The starting design is a 122-residue nanobody that sits with all three CDR loops against the bifunctional protein PyrR from Betaproteobacteria. Target and binder are modeled together by computer, so every structure and binding outcome here is a prediction, not a measurement.

Target sequence: MNLPNAENLIESLKNKINEMIDENTVLIGVQRGGELILQKILPSLGSAVATGSIDTSFYRDDFSSRGLKIKNKPSKIDTEINGKHIILIDDVFSSGRTVRAAMNEIFDYGRPDKITLAVLIDRNEQELPISPQICIEKISLSKNQHLELVLDENKKFTFQLKESHV

Starting binder, numbered sequentially rather than by an antibody scheme: DVQLVESGGGSVQAGGSLRLSCAASGRTSYLLVMAWFRQAPGKEREFVVAINLISESASYADSVKGRFTISVDNAKDTVYLQMNSLKPEDTAVYYCAALESFEVNEEEIKYWGLGTQVTVSS

Predicted structure:
């Protein structure tokens, strides 16, 4: 199976986001993949766009002991949320549970007018009535396969496909 | 698992320039920010500059803005600090730091270099 080119997908996502941002927009990345994408595209979107990040580590699928992994940073939303259009960015959409947790946290900060979910990849494995409004590519994977957005040694984005044993 | 090695320190007269380098090795793919701190004799260590390795955007302490410029060569895992218009108050040991987060919190930094001395004479 050939995985899509992560850099190309990020460029496509940037272009779609750039078409919809204005003074009322706040970009929020879900840690880590979404936050990494946000940091990559932000210089091309202009310095006036408010940003934030959300930690949903409690709900993440994790192959390793938590004691040996890099911890996510606490959520950071230092800007007004009330009445805003939130573009919530993540790398891979699967069950919807991570996104549901992120939306719950957004509403703890205030009452946005709209939340748009933007992802690179939709696995079409929703377990909740949630789907991305922006999705660059849909990929069918087997349920023991896990797709992760990572950085290589040159800070280029790639996908890693890992298999769990059932 | 990450090693940081500084170089390029030395002595220079006020108004001169120096270029520091910090090369990272080991498990560098997780690094998101690299930074410079400095410590003058008898003073606390202070922030100088940080660079976001993803966006390549930099944030400078007010005391060095316009005089110092940071850049990165991600292919070599190396950051460079060009220091121009140096002043005697820039005299310090300069430490490279690396972070696996985008926020620079000195107390949470676990990857530090050994430091390189910069001396600016009047």
């Amino acid at each position: 199976m050939n995985l899509p080119n992560a850099e190309n997908l990020i460029e496509s996502l940037k272009n779609k986001i750039n078409e919809m941002i204005d003074e009322n927009t706040v970009l929020i990345g879900v840690q880590r993949g979404g936050e990494l994408i946000l940091q990559k595209i932000l210089p091309s979107l202009g310095s006036a766009v408010a940003t934030g990040s959300i930690d949903t580590s409690f709900y993440r699928d994790d192959f390793s002991s938590r004691g040996l992994k890099i911890k996510n940073k606490p959520s950071k939303i230092d800007t007004e949320i009330n009445g805003k259009h939130i573009i919530l960015i993540d790398d891979v959409f699967s069950s919807g549970r991570t996104v549901r947790a992120a939306m719950n946290e957004i509403f703890d900060y205030g009452r946005p007018d709209k939340i748009t979910l933007a992802v690179l990849i939709d696995r079409n494995e929703q377990e909740l009535p949630i789907s991305p409004q922006i999705c660059i590519e849909k990929i069918s994977l087997s349920k023991n396969q896990h797709l992760e957005l990572v950085l290589d040694e040159n800070k280029k984005f790639t996908f890693q496909l890992k298999e769990s044993h059932v | 698992d990450v090693q940081l090695v500084e170089s390029g320190g030395g002595s220079v007269q006020a108004g001169g320039s120096l270029r520091l380098s910090c090369a990272a090795s080991g498990r560098t793919s997780y690094l998101l920010v690299m930074a410079w701190f400095r410590q003058a004799p008898g003073k606390e260590r202070e922030f100088v500059v940080a660079i976001n390795l993803i966006s390549e955007s930099a944030s400078y302490a007010d005391s060095v803005k316009g005089r110092f410029t940071i850049s990165v060569d991600n292919a070599k895992d190396t950051v460079y600090l060009q220091m121009n218009s140096l002043k005697p108050e820039d005299t310090a040991v300069y430490y490279c730091a690396a972070l696996e987060s985008f926020e620079v919190n000195e107390e949470e930094i676990k990857y530090w270099g050994l430091g390189t001395q910069v001396t600016v004479s009047s």

In CDR1, the backbone at T28 and L31 hydrogen-bonds to the target's K155, which L53 and framework N74 also touch. In CDR2, N52 hydrogen-bonds to target Q39, I54 lies between helix and strand residues, and S55 meets target P43. In CDR3, E100 makes a backbone hydrogen bond to target R32, F102 rests on the helix at E35, L36 and Q39, and S101 and E103 reach the target's loop lysines K73 and K76. Each mutant is compared with the parent, the best design up to that point.

The first mutant is S29→N, at a CDR1 serine that grazes the target's K155. Following this substitution, the binder is predicted to bind more strongly, and it becomes the parent. The asparagine lightly touches target L151, D152 and E153 as well as K155. Its longer polar side chain may suit this charged turn, although the contacts are too light to explain much.

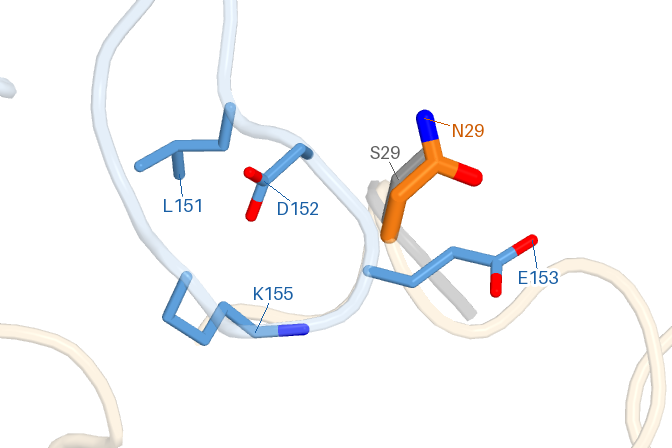
S29→N beside target L151, D152, E153 and K155, with the old side chain gray, the new one orange and the target blue. Dashes in these pictures mark polar contacts in a single prediction; the description keeps to bonds found in a majority of the models.

N29→A + E103→I replaces that asparagine and a glutamate that lies against target K73 and forms a salt bridge with K76. Looking at this pair, the predicted verdict is strongly unfavorable, and the parent stays. No reliable bound arrangement emerges. Placing a hydrocarbon where an acid met lysines is a plausible cause, but the alanine may contribute.

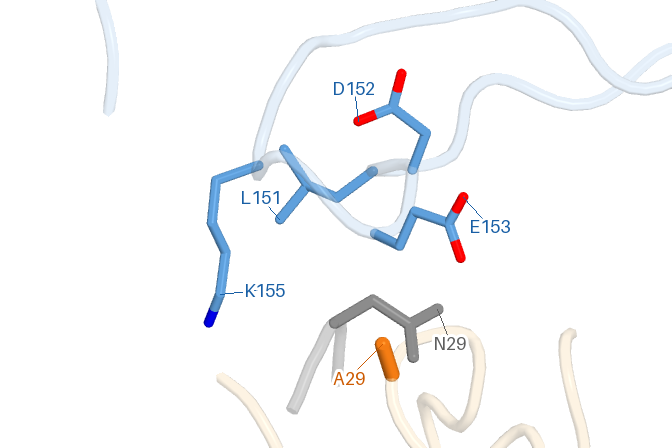
N29→A near target L151, D152, E153 and K155.

S55→G removes the side chain resting on the target's P43. This mutant should bind about as avidly as the parent, by prediction, and is not kept. Glycine only skims target Q39, K40 and P43, and binder I54 loses Q39. Meanwhile, binder S57 settles on P43 and N29 gains a backbone hydrogen bond to K155, so gains may offset losses.

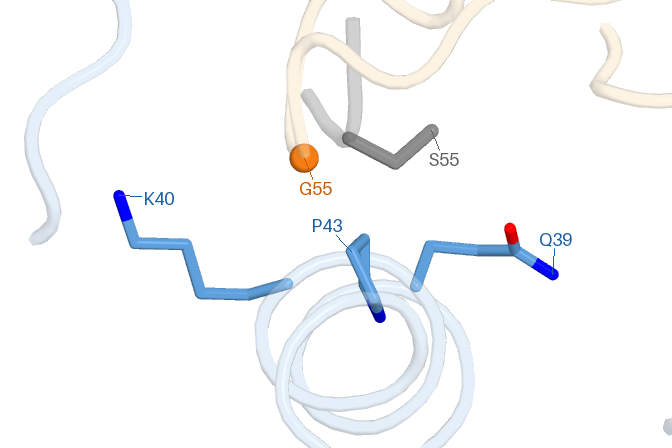
S55→G with target Q39, K40 and P43.

L31→I + I54→V alters a leucine whose backbone bonds to target K155 and an isoleucine touching target Q39, K40, L151 and F157. Following these substitutions, predicted binding is stronger, and both are carried forward. I31 keeps the backbone bond, while V54 keeps its neighbors except L151. A smaller hydrophobic group may seat more comfortably here, though the contacts show no obvious gain.

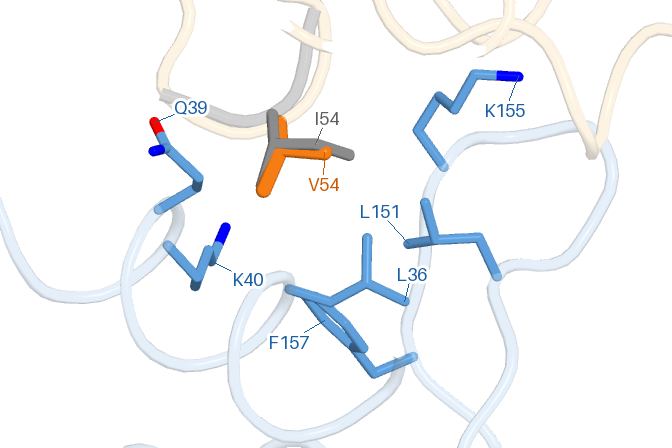
I54→V among target L36, Q39, K40, L151, K155 and F157.

N29→I puts a branched hydrocarbon where asparagine brushes the target's turn from L151 to K155. The computed verdict is neutral, so asparagine remains. Isoleucine lies against target D152 and E153 and makes a backbone bond to K155. Binder S57 gains P43, but V54 loses Q39. Closer contact may bring little when it covers acidic groups with a nonpolar one.

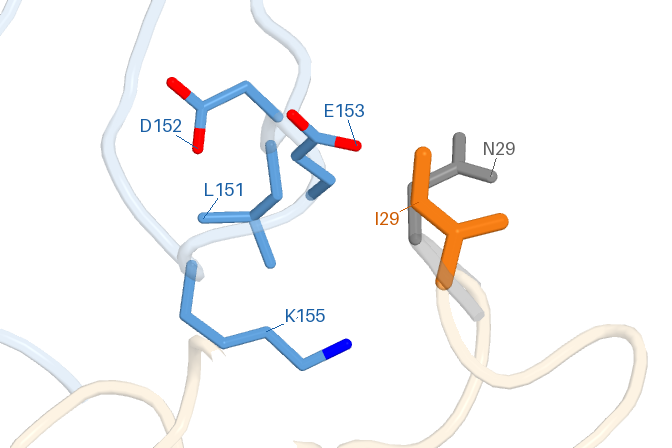
N29→I beside target L151, D152, E153 and K155.

S57→T + S101→V + E108→Y changes a serine grazing target P43, a serine against target K73, and a glutamate forming a salt bridge with that lysine. This binder is expected to bind more avidly than the parent and replaces it. T57 still grazes P43, V101 holds K73, and Y108 covers both K73 and P74, while binder E103 loses its packing against K76. Valine and an aromatic ring plausibly suit the lysine's hydrocarbon stem and the proline, although no single substitution can be credited.

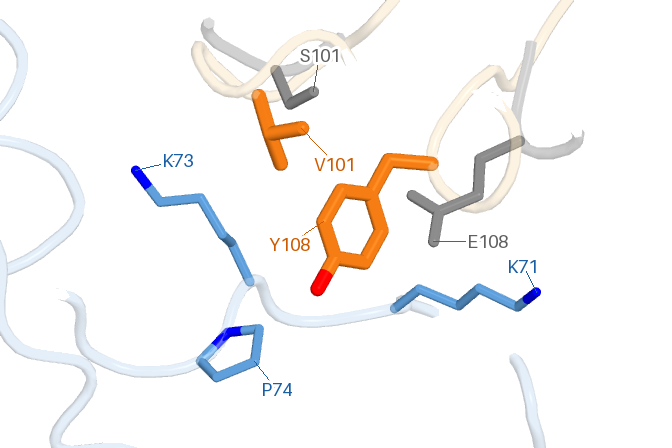
E108→Y and S101→V with target K71, K73 and P74.

I31→L restores leucine at a position bonded through its backbone to target K155. Following the reversal, the binder is predicted to bind about as strongly as before, and I31 stays. The hydrogen bond persists, as expected of a main-chain contact. This suggests that V54 mattered more in the earlier pairing, though the background has since changed.

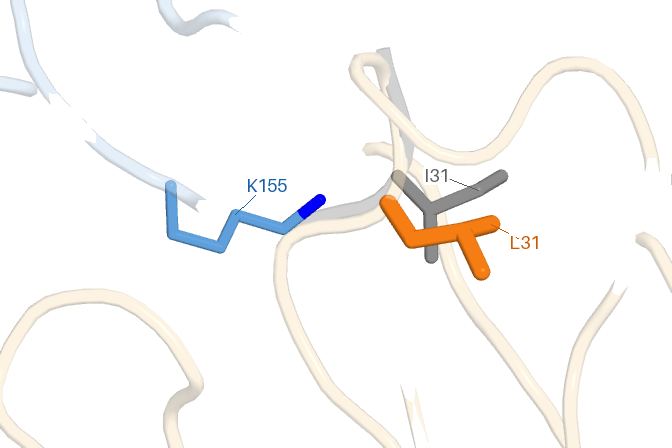
I31→L beside target K155.

N29→S + M34→R + N105→R shortens the asparagine, which now rests on target D152, and replaces two residues without lasting target contact. Looking at the three together, the modeled verdict is neutral, and none is retained. Serine only brushes target L151, D152 and K155, and neither arginine engages the target. The added charge probably lies too far from the interface to matter.

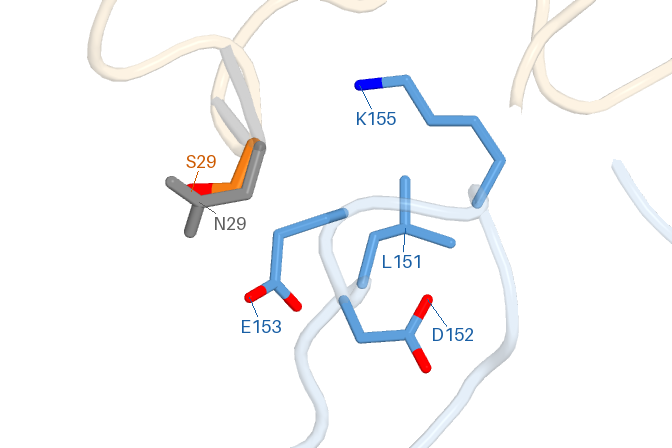
N29→S near target L151, D152, E153 and K155.

N29→S + I31→L + S55→G combines substitutions at residues touching target D152, K155 and P43, respectively. The mutant is expected to bind about as avidly as the parent, which stays. S29 reaches D152, L31 keeps its backbone bond, and G55 skims Q39 and P43, while binder V101 slips off K73. Serine's adequacy here suggests that the early advantage of asparagine depends on its surroundings.

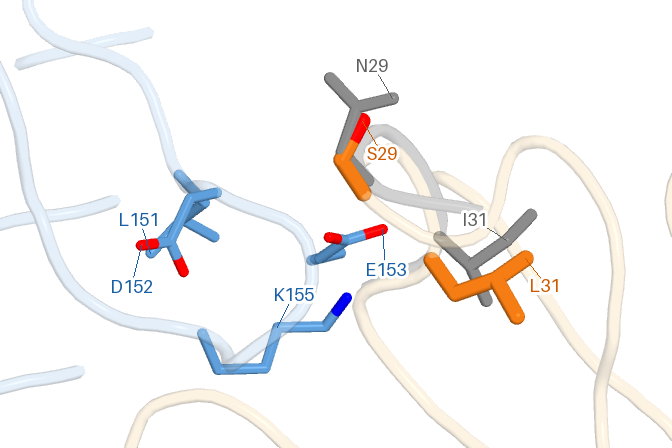
N29→S and I31→L with target L151, D152, E153 and K155.

T28→V + N52→Y + Y108→S involves the backbone bond to target K155, the hydrogen bond to Q39, and the ring over K73 and P74. Following these substitutions, predicted binding is far weaker, and the mutant is discarded. The model yields no dependable complex. Tyrosine may be too large for the place beside Q39, and serine cannot cover the loop as a ring does, but the effects are inseparable.

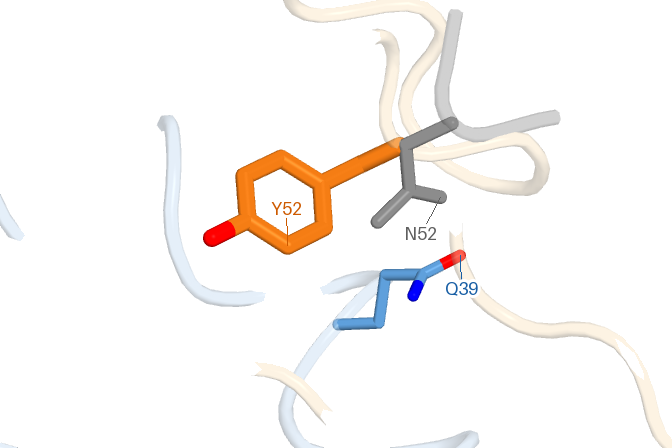
N52→Y beside target Q39.

F102→W + Y108→Q enlarges the ring lying on target E35, L36 and Q39 and replaces the one over K73 and P74. The predicted verdict is strongly unfavorable, leaving the parent in place. The binder finds no convincing seat. Tryptophan may overfill the site on the helix, and glutamine gives up aromatic contact with the loop. Either could be responsible.

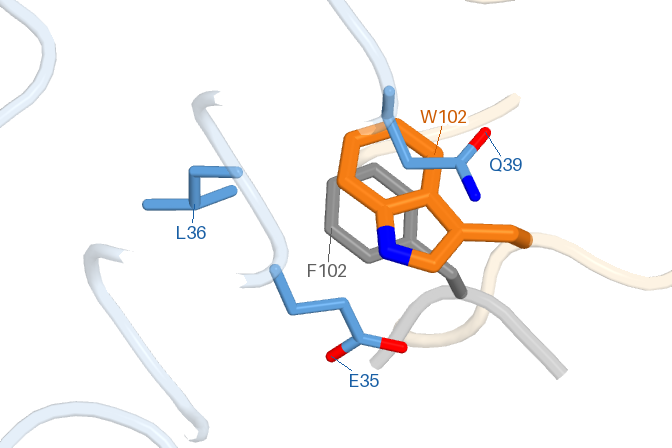
F102→W against target E35, L36 and Q39.

L32→V + S55→A + E56→G changes a binder leucine against target L36, the serine on target P43, and a glutamate with no persistent partner. This binder should bind more avidly, according to the model, and becomes the parent. V32 only lightly touches target R32, L36 and L151, A55 retains P43, and G56 remains unengaged. A methyl group suits proline, and smaller residues may let the loops settle, but the contacts do not identify the source of the gain.

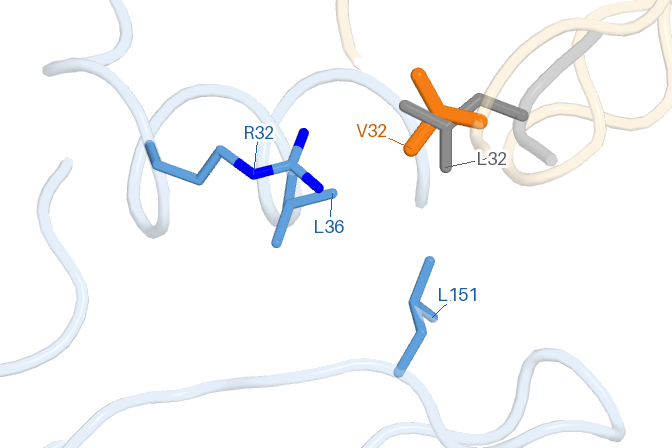
L32→V near target R32, L36 and L151.

V54→Q + K110→R + Y111→F replaces the valine against target Q39, K40 and F157, along with two CDR3 residues lacking regular contact. Following this change, the binder is predicted to bind far more weakly and is set aside. Its placement becomes uncertain. The CDR3 substitutions are conservative, so the likelier cause is a longer, polar side chain in a site that has accepted valine and isoleucine.

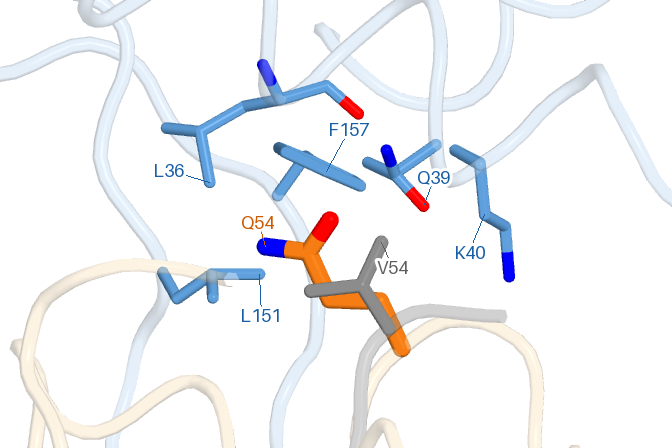
V54→Q, overlaid on the parent's pose, among target L36, Q39, K40, L151 and F157.

N29→S + A55→G + Y108→N shrinks the residues on target D152, on P43, and on K73 and P74. Looking at this combination, the computed verdict is strongly unfavorable, and it is dropped. No trustworthy interface is found. S29 and G55 were tolerated together earlier, which points toward the loss of tyrosine. However, G55 now adjoins G56 and might also make CDR2 too flexible.

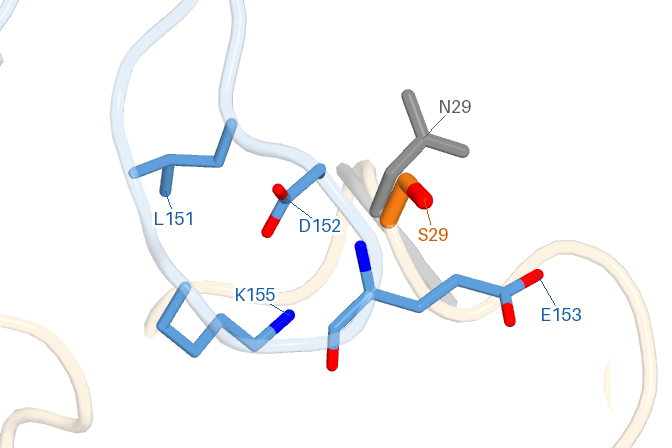
N29→S, overlaid on the parent's pose, near target L151, D152, E153 and K155.

Y30→F + F102→D + E107→Q alters a tyrosine with a backbone bond to target R32, the ring on the target helix, and a glutamate grazing target K71. The mutant is expected to bind far less avidly than the parent, which is retained. The complex cannot be modeled with confidence. Aspartate is the chief suspect, since it would remove the ring from L36 and bring negative charge near E35.

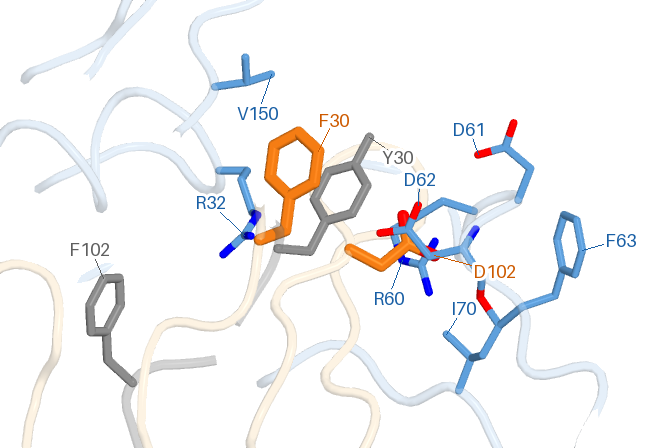
Y30→F and F102→D, overlaid on the parent's pose, with target residues including R32, R60, D61, D62 and F63.

Y30→D + L53→E + V54→E places acids at the tyrosine bonded to target R32, a leucine now just brushing K155, and the valine against Q39, K40 and F157. Following these substitutions, modeled binding is far weaker, and the parent stands. No clear binding mode remains. Despite the nearby lysines, burying a carboxylate beside F157 is probably costly, and the target's D152 and E153 may repel the added charge.

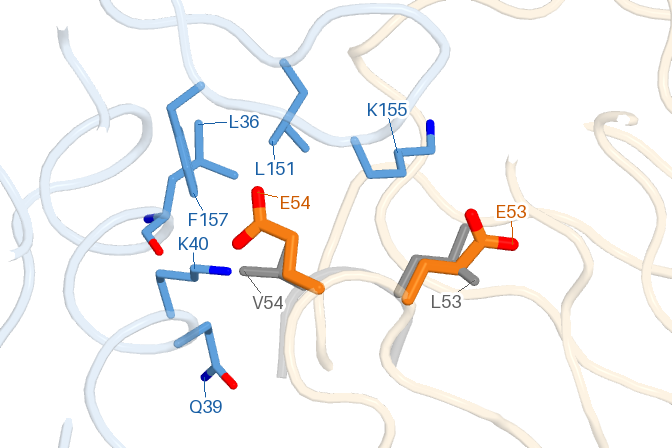
V54→E and L53→E, overlaid on the parent's pose, with target L36, Q39, K40, L151, K155 and F157.

N52→T + L53→E + E100→K changes the hydrogen-bond partner of target Q39, the leucine near K155, and the glutamate with a backbone bond to R32. The predicted verdict is strongly unfavorable, and nothing is carried forward. Again the binder has no credible placement. Threonine may fall short of Q39, and lysine brings positive charge near an arginine, though L53→E could also contribute.

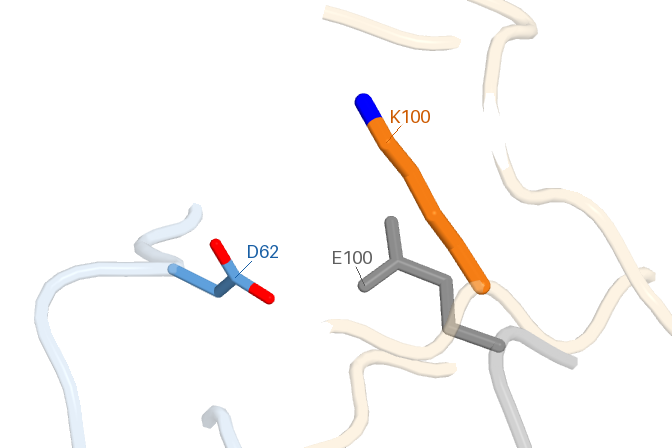
E100→K, overlaid on the parent's pose, with target D62.

The best design overall is the parent that emerged from L32→V + S55→A + E56→G, which also carries S29→N + L31→I + I54→V + S57→T + S101→V + E108→Y. It is predicted to bind far better than the starting design, with a confidently modeled interface.

Final binder: DVQLVESGGGSVQAGGSLRLSCAASGRTNYIVVMAWFRQAPGKEREFVVAINLVAGTASYADSVKGRFTISVDNAKDTVYLQMNSLKPEDTAVYYCAALEVFEVNEEYIKYWGLGTQVTVSS

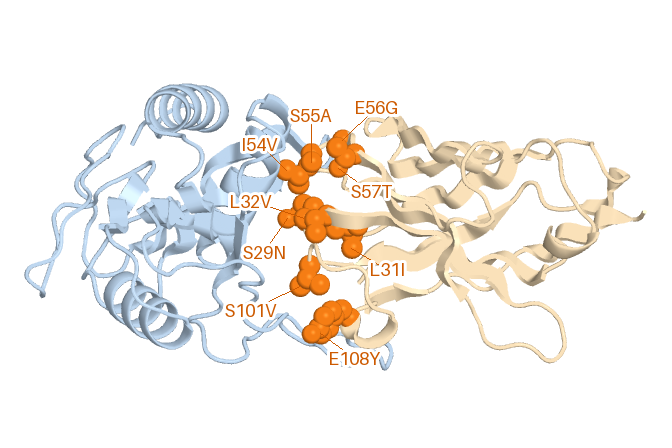
The whole final complex, with the target pale blue, the binder pale orange and the side chains that differ from the start as orange spheres.

The predictions favor a binder that spans the target's helix, the turn around K155 and the K73 loop. On the helix, they favor phenylalanine at binder position 102 against E35, L36 and Q39, asparagine at 52 bonding to Q39, a compact hydrophobic residue at 54 beside K40 and F157, and a small one at 55 on P43. Backbone hydrogen bonds run from binder positions 28 and 31 to K155, and from 30 and 100 to R32. Position 31 accepts leucine or isoleucine, and 29 tolerates several side chains, with asparagine retained. At the loop, the favored set is V101, E103 and Y108 around the target's K73, with the tyrosine also covering P74.

The changes to avoid are polar or charged residues at 54, a larger ring or an acid at 102, and small or amide side chains in place of Y108. Replacing N52 or E103, putting an acid at 53 and reversing the charge at 100 also warrant caution. Each of these appears only alongside other substitutions, so its individual cost to predicted binding remains an inference.